# Antibody swaps against a 2'-5' RNA ligase family protein

The target is a 2'-5' RNA ligase family protein from Actinomycetes.

Target sequence (residues cited without a prefix): MTRPSTSAPWPGHSALVVPVPELERLVRARHEHYDPAYRSTDPRFAHAHITVLAPFIGPDDLLKADPVITHIASQTMAFDYELTRVATFPNGIIHVVPEPAGRFRELTAALSRAFPRFVPYAGIFGPGPESIVPHLTVDAVGPDVDELVVRRWVQPLMPVRARAERLQLSWYEPNACRTLRSWLLSRG

Starting antibody Fv (heavy chain H: and light chain L:, each numbered sequentially): VH: EVQLQQSGPELVRPGASMKISCKASGYKKTTPIFNWVKQSHGKNLEWIGLIFEYSDKTSYNQKFKGKATLTVDKSSSTAYMELLSLTSEDSAVYYCAREVWSLFKYEYGQYWGQGTTLTVSS VL: QAVVTQESALTTSPGETVTLTCRSSTGAFGLGQPANWVQEKPDHLFTGLIGGTAYRVPGVPARFSGSLIGDKAALTITGAQTEDEAIYFCALQKNMSWVFGGGTKLTVL

Predicted starting complex, target first:
């Protein structure tokens, strides 16, 4: 029997997210278009979401992280927001902008302070968590996709009135994308 | 599989300019950033700057503003660094390092080219 | 001007756990100041190991991990192997830029 290599091929990765069910069909279709292995069969999995912190923990770390995330969620009042416009970051990510953004920024800041080794997007898109622009990723600029095309997909769905009510820990692994845990925000 | 291939070694005269290329292959559906790094003869690494492949936005180490110009050809996924007004202090090995974010894998990648040796001599 | 400081050299043995550290003059690693770790082997062979302080690059062996120890960034090799003998560079990543440390020469005897 050959010993398993200690080299890690791709390990799974997680994202801590606020689900946005109103755009789920659109965003799921984009993920499936690029790689069907990343379309989830878990009905709770949110392809459309606003990322609070990613990449994040593995499943083996959840027991230790859960009390910390539970506490932060319990101290965060659920809140309303709107999705009204499409924008593109300098890195090419085409997204829908949630407004007002401040409560999302506060949530990312609190979680980033609690988990300082997990820097949003590994830090490659600029400043730290206090400077993160909350967004719902739809696609990225590429040969067949630009902001104009995405605006056409999104415009019939706008405006969206939405409510942030929960955090979810989403797990990304080929053919096994699923929700690992969910936390309710405070209802007051 | 991501591979980065840099252009070959160069011997140039003081005062000249030259362009180093860095070609990426083997992936799509990412938001790539090309970083450029200088290593002077067995010494510390110095970051020169970066360029976003799809937006052409750049960020430079202040030390290299006016010395280096970064560009990218999106159609071939090839980044270029042009070095101007070369002196013997520019003799070094130059690397590209490509960072990628995979949108639907939540995965960070960092891949290095093999280096390009530049020798500036009279 | 940020200064990033690393141990100049460390020695370990096969099978041992070794931790390399990285300190920045601009303050603690973590919020807004992630660390990158890069391995240099002979003939200028550079391999990205860790980005964003904790994120192992795909294909890098699981024995490499990134973390924080107080204000410092840390690279831990759990169960060092003879092929891990190399120079390890830490880089501060801040404001879409990198600042490299001087590198740590790791000897595995």
């Amino acid at each position: 029997m050959t010993r398993p290599s200690t080299s890690a091929p791709w390990p799974g990765h997680s994202a801590l997210v606020v689900p946005v069910p109103e755009l789920e069909r659109l965003v799921r279709a984009r993920h499936e278009h690029y790689d069907p292995a990343y379309r989830s069969t878990d009905p709770r999995f949110a392809h459309a979401h606003i990322t609070v912190l990613a990449p994040f923990i593995g499943p083996d770390d959840l027991l230790k992280a859960d009390p910390v995330i539970t506490h932060i969620a319990s101290q965060t009042m659920a809140f309303d927001y709107e999705l009204t416009r499409v924008a593109t970051f300098p890195n090419g990510i085409i997204h829908v902008v949630p407004e007002p953004a401040g409560r999302f920024r506060e949530l990312t800041a609190a979680l980033s302070r609690a988990f300082p080794r997990f820097v949003p997007y590994a830090g490659i898109f600029g400043p730290g968590p206090e400077s993160i622009v909350p967004h719902l990723t739809v696609d990225a600029v590429g040969p067949d996709v630009d902001e104009l095309v995405v605006r056409r997909w999104v415009q019939p769905l706008m405006p969206v009135r939405a409510r942030a009510e929960r955090l979810q820990l989403s797990w990304y692994e080929p053919n096994a994308c699923r929700t690992l845990r969910s936390w309710l925000l405070s209802r007051g | 599989e991501v591979q980065l291939q840099q252009s070959g070694p160069e011997l140039v005269r003081p005062g000249a300019s030259m362009k180093i290329s860095c070609k990426a292959s083997g992936y799509k559906k990412t938001t790539p950033i090309f970083n450029w790094v200088k290593q002077s003869h067995g010494k510390n690494l110095e970051w020169i700057g970066l360029i976003f492949e799809y937006s052409d936005k750049t960020s430079y180490n202040q030390k290299f503003k006016g010395k280096a110009t970064l560009t990218v050809d999106k159609s071939s996924s090839t980044a270029y660094m042009e070095l101007l007004s070369l002196t013997s202090e520019d003799s070094a090995v130059y690397y590209c390092a490509r960072e990628v974010w995979s949108l639907f894998k939540y995965e960070y990648g960092q891949y290095w080219g093999q280096g390009t040796t530049l020798t500036v001599s009279s | 001007q940020a200064v990033v400081t690393q141990e100049s050299a460390l020695t370990t043995s096969p099978g041992e756990t070794v931790t390399l550290t990285c300190r920045s003059s601009t303050g603690a690693f973590g919020l807004g100041q992630p660390a990158n770790w890069v391995q240099e082997k002979p003939d200028h062979l550079f391999t990205g190991l860790i980005g964003g302080t904790a994120y192992r690059v795909p294909g890098v062996p699981a024995r490499f991990s990134g973390s924080l120890i107080g204000d410092k960034a840390a690279l831990t090799i759990t169960g060092a192997q003879t092929e891990d003998e190399a120079i390890y560079f830490c880089a501060l990543q801040k404001n879409m830029s990198w600042v490299f440390g001087g590198g740590t020469k790791l000897t595995v005897l």

All structures and outcomes here are computed predictions, and none has been checked by experiment.

## Mutant 1

What does the swap L:A54S in CDR-L2 do to the starting design?

Prediction: Predicted affinity is essentially unchanged. L:Ala54 only brushes Arg117, whereas serine hydrogen-bonds to that residue's backbone. The new bond may merely replace bonds to water, which would explain the lack of gain. The starting design stays the best design so far.

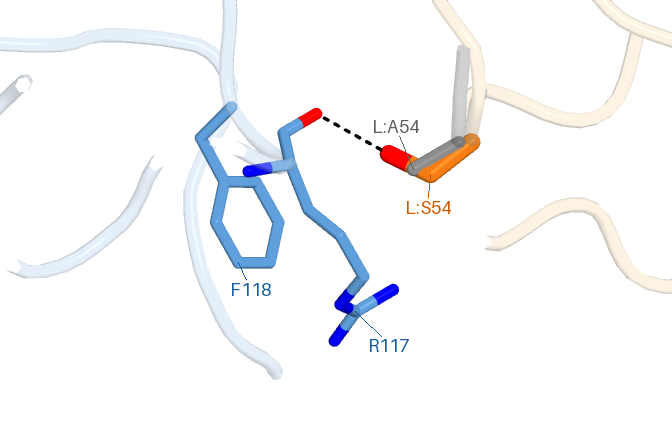
L:A54S beside Arg117 and Phe118, with the old side chain gray, the new one orange and target residues blue. In every panel, a dashed line is a polar contact in that particular model; the text follows the consensus of the predictions, so the two can differ.

## Mutant 2

How does H:K29V in CDR-H1 compare with the starting design?

Prediction: The two come out level in the prediction. H:Lys29 lies against Tyr34, while the shorter valine makes no lasting contact with the target. The lysine's packing therefore seems to contribute little. The swap is not kept.

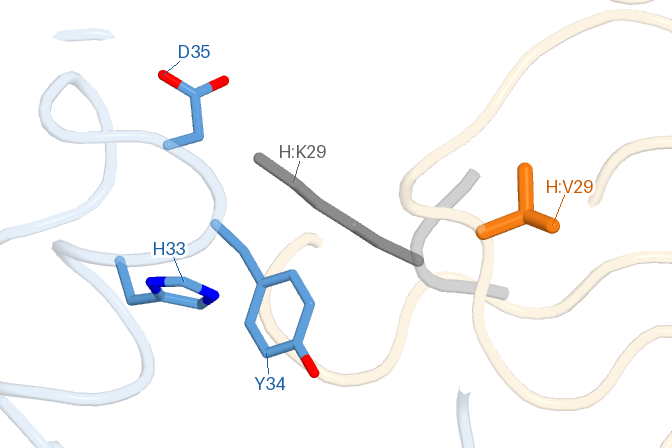
H:K29V near His33, Tyr34 and Asp35.

## Mutant 3

What happens when CDR-H3 takes both H:Y106L and H:Y108H?

Prediction: The pair is predicted to impair binding severely and is discarded. H:Tyr106 normally nestles among Ala15, His49, Ala54 and Tyr172 and hydrogen-bonds to His49 and Thr51, while H:Tyr108 rests on Ala122 and Ile124. Leucine cannot make those side-chain hydrogen bonds, and histidine offers less hydrophobic surface. Either loss could matter, but the mutant cannot be placed reliably on the target, so its contacts are unknown.

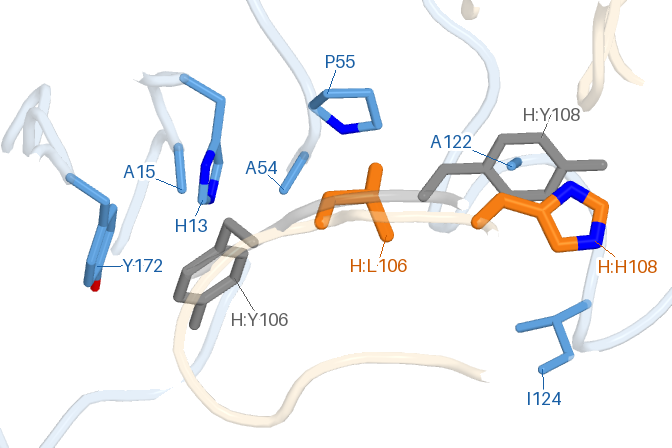
H:Y106L and H:Y108H, with His13, Ala15, Ala54, Ala122, Ile124 and Tyr172.

## Mutant 4

How does the design respond to L:Y55R in CDR-L2?

Prediction: Predicted affinity decreases. L:Tyr55 sits against Pro55 and Ala122. Arginine keeps Pro55 and gains packing and a hydrogen bond with His13, but lets go of Ala122. Elsewhere, H:Trp101 loses Phe125, although some other contacts form. A flat ring probably suits this nonpolar patch better than a flexible, charged chain, and tyrosine stays.

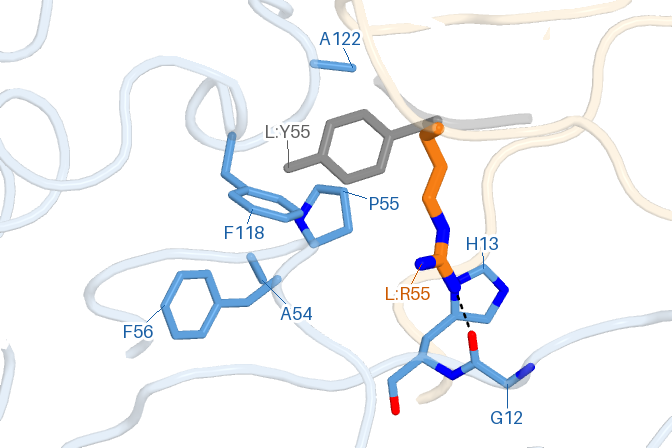
L:Y55R among His13, Ala54, Pro55, Phe118 and Ala122.

## Mutant 5

What is the effect of L:G30R in CDR-L1?

Prediction: The calculation shows no real preference. L:Gly30 grazes Pro116 and Val119, and arginine finds no stable partner on the target. The added side chain probably stays in solvent. Glycine is retained.

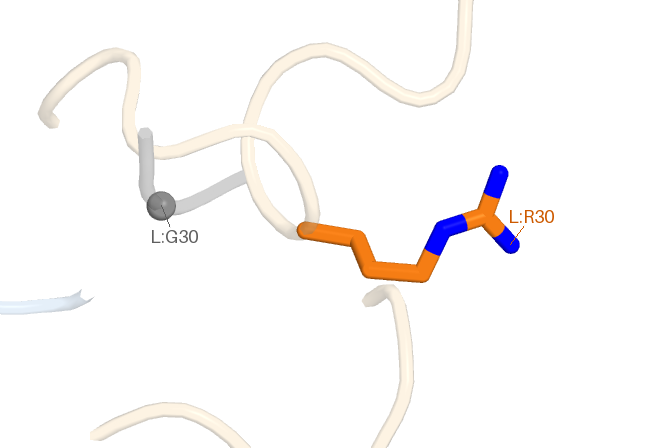
L:G30R, with the old binder overlaid on the new pose and no target residue near enough to draw.

## Mutant 6

Where does H:E107P in CDR-H3 leave the design?

Prediction: It comes out far behind in the prediction and is dropped. H:Glu107 lies against His13, whereas proline holds no steady contact. The binder shifts on the target, and neighboring H:Tyr106 loses both its hydrogen bond to Thr51 and its packing on Tyr172. Proline restricts the backbone and has no amide hydrogen, so it may distort the loop that positions this tyrosine.

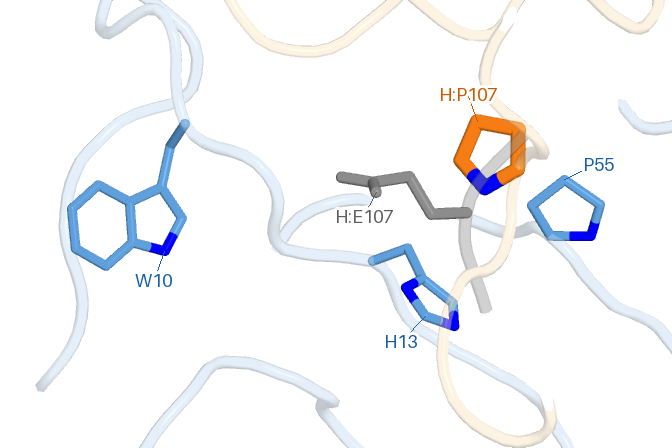
H:E107P with Trp10, His13 and Pro55.

## Mutant 7

What follows from combining H:K105T in CDR-H3 with L:L31Y in CDR-L1?

Prediction: Predicted affinity holds about steady, and neither swap is kept. H:Thr105 preserves the lysine's contact with Tyr38, reaches Tyr172 and hydrogen-bonds to His13 through its own backbone. L:Tyr31 retains the leucine's contact with Ser112 and spreads over Pro120, Pro127, Gly128 and Pro129. Among other changes, H:Trp101 trades Phe125 for Ala122. Gains and losses may cancel, so a wider footprint need not mean a better design.

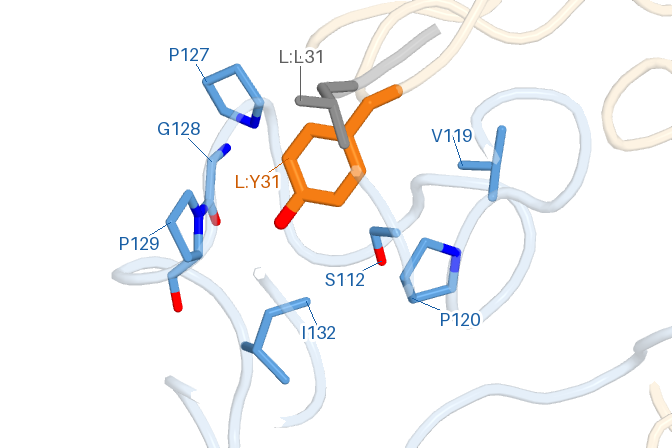
L:L31Y with Ser112, Pro120, Pro127, Gly128 and Pro129.

## Mutant 8

How does the pairing of H:K29R in CDR-H1 and H:Y54A in CDR-H2 fare?

Prediction: This mutant comes out ahead in the prediction and becomes the best design so far, carrying both swaps forward. H:Arg29 lies against Tyr34, as the lysine did. H:Ala54 gives up the tyrosine's contact with Val141 and touches Asn91, while H:Trp101 picks up Ala122. Arginine's flat guanidinium group may suit an aromatic neighbor, or removing a bulky ring may let the loops settle. Neither swap can be credited alone.

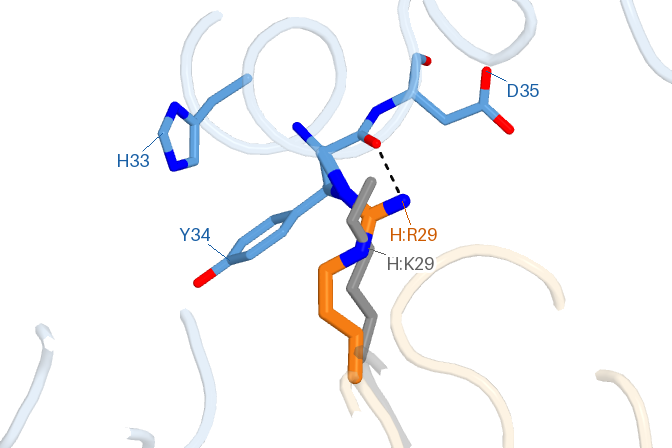
H:K29R next to His33, Tyr34 and Asp35.

## Mutant 9

Starting from mutant 8, what do L:L31I in CDR-L1 and L:G52R in CDR-L2 do?

Prediction: Together they are strongly disfavored by the calculation and are discarded. L:Ile31 loses the leucine's hold on Ser112. L:Gly52 skims Arg117, Val119 and Ala122, but the arginine meets Ile124 instead as the binder moves. H:Ile33 comes off Ile124, and H:Lys57 comes off Pro90. There may be no room for a long side chain at L:52, though the isoleucine could share the blame.

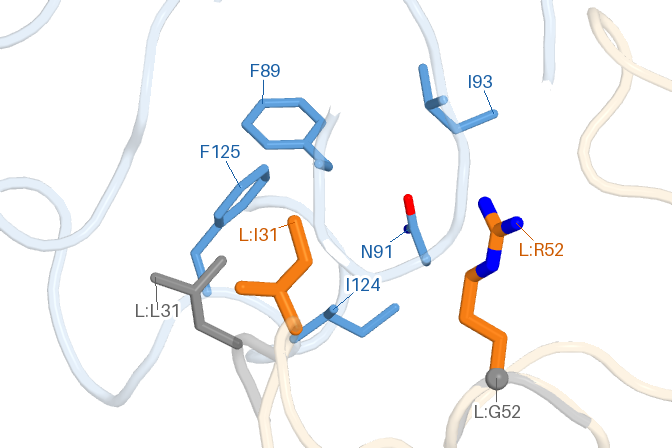
L:L31I and L:G52R near Phe89, Asn91, Ile93, Ile124 and Phe125, with the old binder overlaid on the new pose.

## Mutant 10

What does L:G30T in CDR-L1 do to mutant 8?

Prediction: Predicted affinity scarcely moves, so glycine stays. Threonine gives up the glycine's faint contact with Pro116 and Val119 and makes no lasting one of its own. L:Leu31 also slips off Ser112, and H:Trp101 off Ala122, at no evident cost. As with arginine earlier, a side chain here seems to have little to grip.

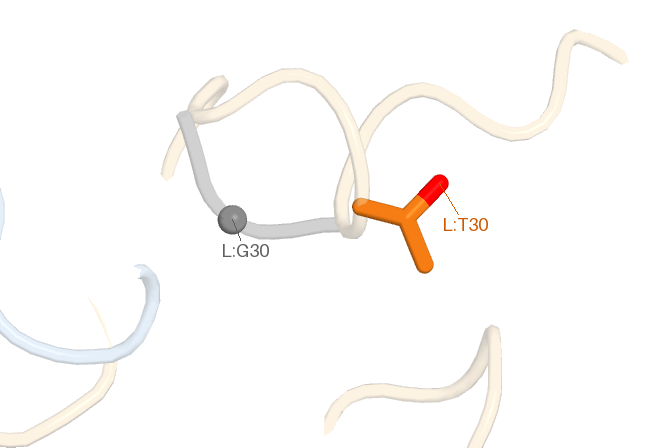
L:G30T, with the old binder overlaid on the new pose and no target residue within drawing range.

## Mutant 11

What is the result of H:S55V in CDR-H2 together with H:Y108P in CDR-H3?

Prediction: The mutant falls far behind the best design so far in the prediction and is set aside. H:Ser55 touches Pro90 and hydrogen-bonds to its backbone, which requires a hydroxyl that valine lacks. Proline removes the H:Tyr108 ring from Ala122 and Ile124 and may also bend the loop. No trustworthy bound arrangement emerges, so these explanations rest on the earlier structure.

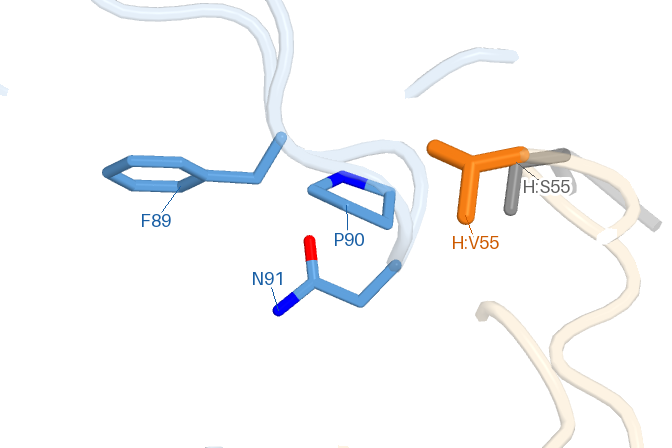
H:S55V near Phe89, Pro90 and Asn91, with the mutant overlaid on the earlier design's pose.

## Mutant 12

How do H:F104Y in CDR-H3 and L:G52K in CDR-L2 affect the design?

Prediction: Predicted affinity decreases sharply, and neither swap is kept. H:Tyr104 preserves the phenylalanine's packing on Arg30, His31 and Tyr34 and adds a hydrogen bond to the Val138 backbone. L:Lys52 presses on Ala122, while H:Ile33 loses Ile124 and H:Trp101 loses Tyr121. The resemblance to mutant 9 suggests crowding at L:52, but a cost from burying the new hydroxyl cannot be excluded.

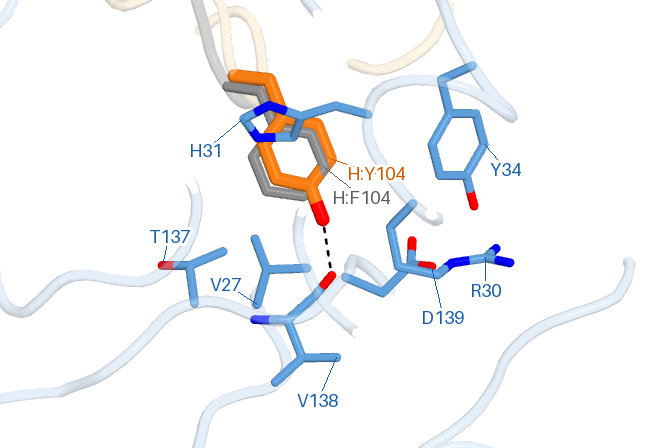
H:F104Y among Arg30, His31, Tyr34, Thr137, Val138 and Asp139.

## Mutant 13

What comes of L:Q93R in CDR-L3?

Prediction: The swap is predicted to improve binding, making this the best design so far. In mutant 8, L:Gln93 only brushes Ala122, Gly123 and Ile124, and arginine is similarly light on Gly123, Ile124 and Pro127. These contacts do not explain the gain, which may be indirect. H:Glu99 now meets Ile124, and H:Leu103 exchanges Tyr34 for Ile93 and Thr137, although H:Trp101 loses Ala122 and Ile124.

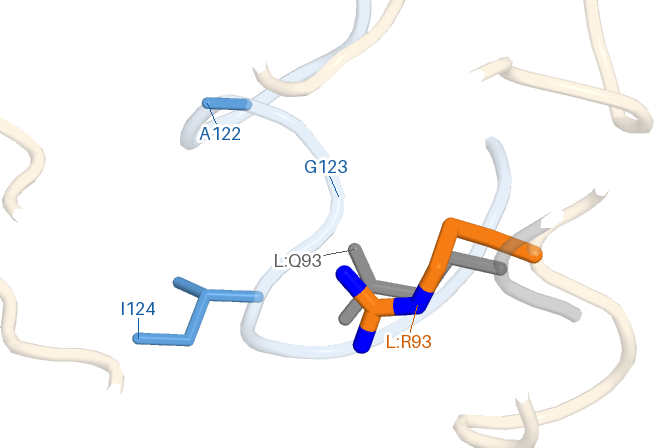
L:Q93R beside Ala122, Gly123 and Ile124.

## Mutant 14

Starting from mutant 13, what happens with H:Y108Q in CDR-H3 and L:P34N in CDR-L1?

Prediction: The calculation heavily disfavors the pair, which is discarded. H:Gln108 merely grazes Trp10, Ala122 and Ile124, where the tyrosine rested firmly on the latter two. L:Asn34 keeps the proline's contact with Val119 and hydrogen-bonds to the Ala122 backbone, but L:Leu31 loses Ser112 and Pro129. Losing the ring is a plausible cause, as is loosening CDR-L1 by removing its proline.

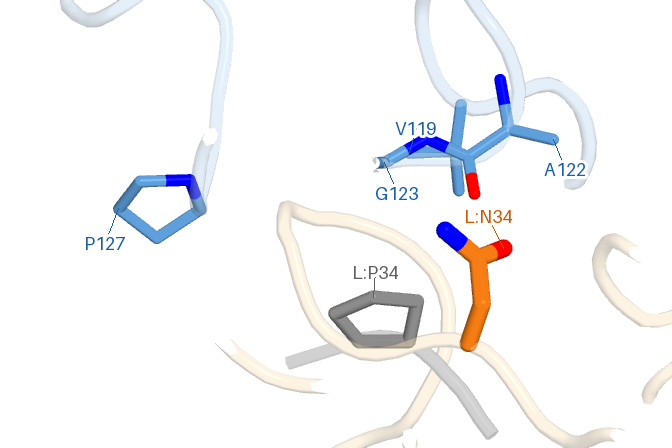
L:P34N with Val119, Ala122, Gly123 and Pro127.

## Mutant 15

How does H:W101Q in CDR-H3 compare with the best design so far?

Prediction: The swap is predicted to impair binding, so tryptophan stays. H:Trp101 fits against Pro55, Tyr121 and Phe125, whereas glutamine only skims Tyr121, Ile124 and Phe125. The contacts that H:Glu99 and H:Leu103 gained in mutant 13 also disappear. A smaller, polar side chain probably cannot fill this ring-lined site.

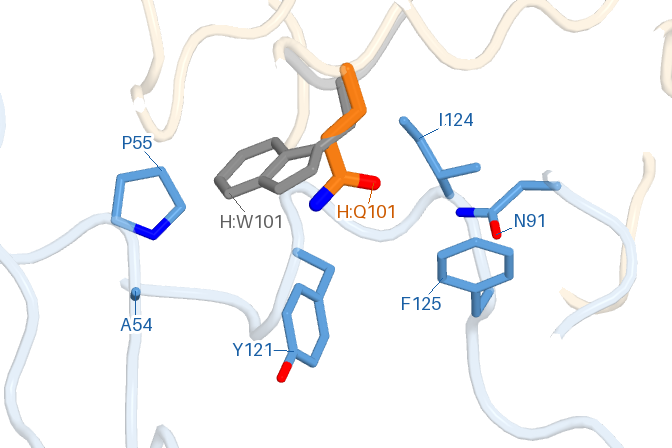
H:W101Q amid Pro55, Tyr121, Ile124 and Phe125.

## The overall best design

Mutant 13, carrying H:K29R, H:Y54A and L:Q93R, comes out far ahead of the starting design in the prediction.

Its sequence: VH: EVQLQQSGPELVRPGASMKISCKASGYKRTTPIFNWVKQSHGKNLEWIGLIFEASDKTSYNQKFKGKATLTVDKSSSTAYMELLSLTSEDSAVYYCAREVWSLFKYEYGQYWGQGTTLTVSS VL: QAVVTQESALTTSPGETVTLTCRSSTGAFGLGQPANWVQEKPDHLFTGLIGGTAYRVPGVPARFSGSLIGDKAALTITGAQTEDEAIYFCALRKNMSWVFGGGTKLTVL

In its confidently modelled interface, H:Arg29 forms a salt bridge with Asp139 and hydrogen-bonds to Tyr34 and the backbones of Ala140 and Val141. These bonds are not evident when the swap first appears in mutant 8.

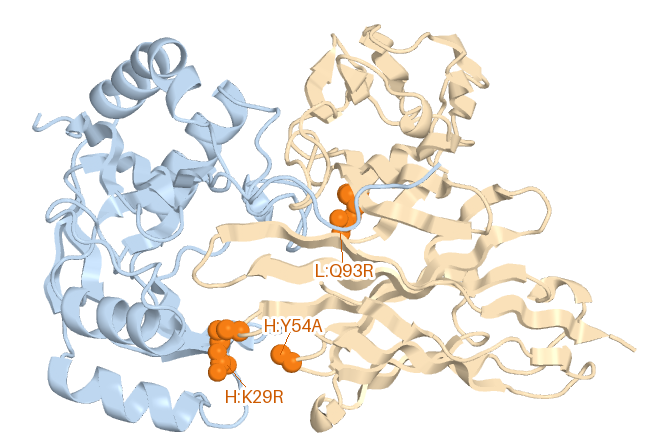
The whole final complex, with the target pale blue, the binder pale orange and side chains that differ from the start as orange spheres.

## What this target wants from a binder

The predictions favor an aromatic CDR-H3 at the center of the interface. H:Trp101 covers Pro55, Tyr121 and Phe125, H:Tyr106 combines packing with hydrogen bonds to His49 and Thr51, and H:Tyr108 lies on Ala122 and Ile124. Of these, only the tryptophan is tested alone. H:Leu103 and H:Phe104 add hydrophobic contact near Ile93 and Tyr34, respectively.

Around this center, the calculation prefers a ring to arginine at L:55, and favors arginine at L:93 and the pairing of H:Arg29 with H:Ala54. Paired swaps also suggest keeping the hydroxyl of H:Ser55 and the compactness of L:Gly52, whose backbone hydrogen-bonds to that of Ala122 in the final model.

The predictions argue against proline at H:107, replacing the central rings, and probably long, charged side chains at L:52. The swaps tried at L:30 and L:54 make little difference, and added hydrogen bonds bring no predicted benefit in the mutants that disturb the central packing.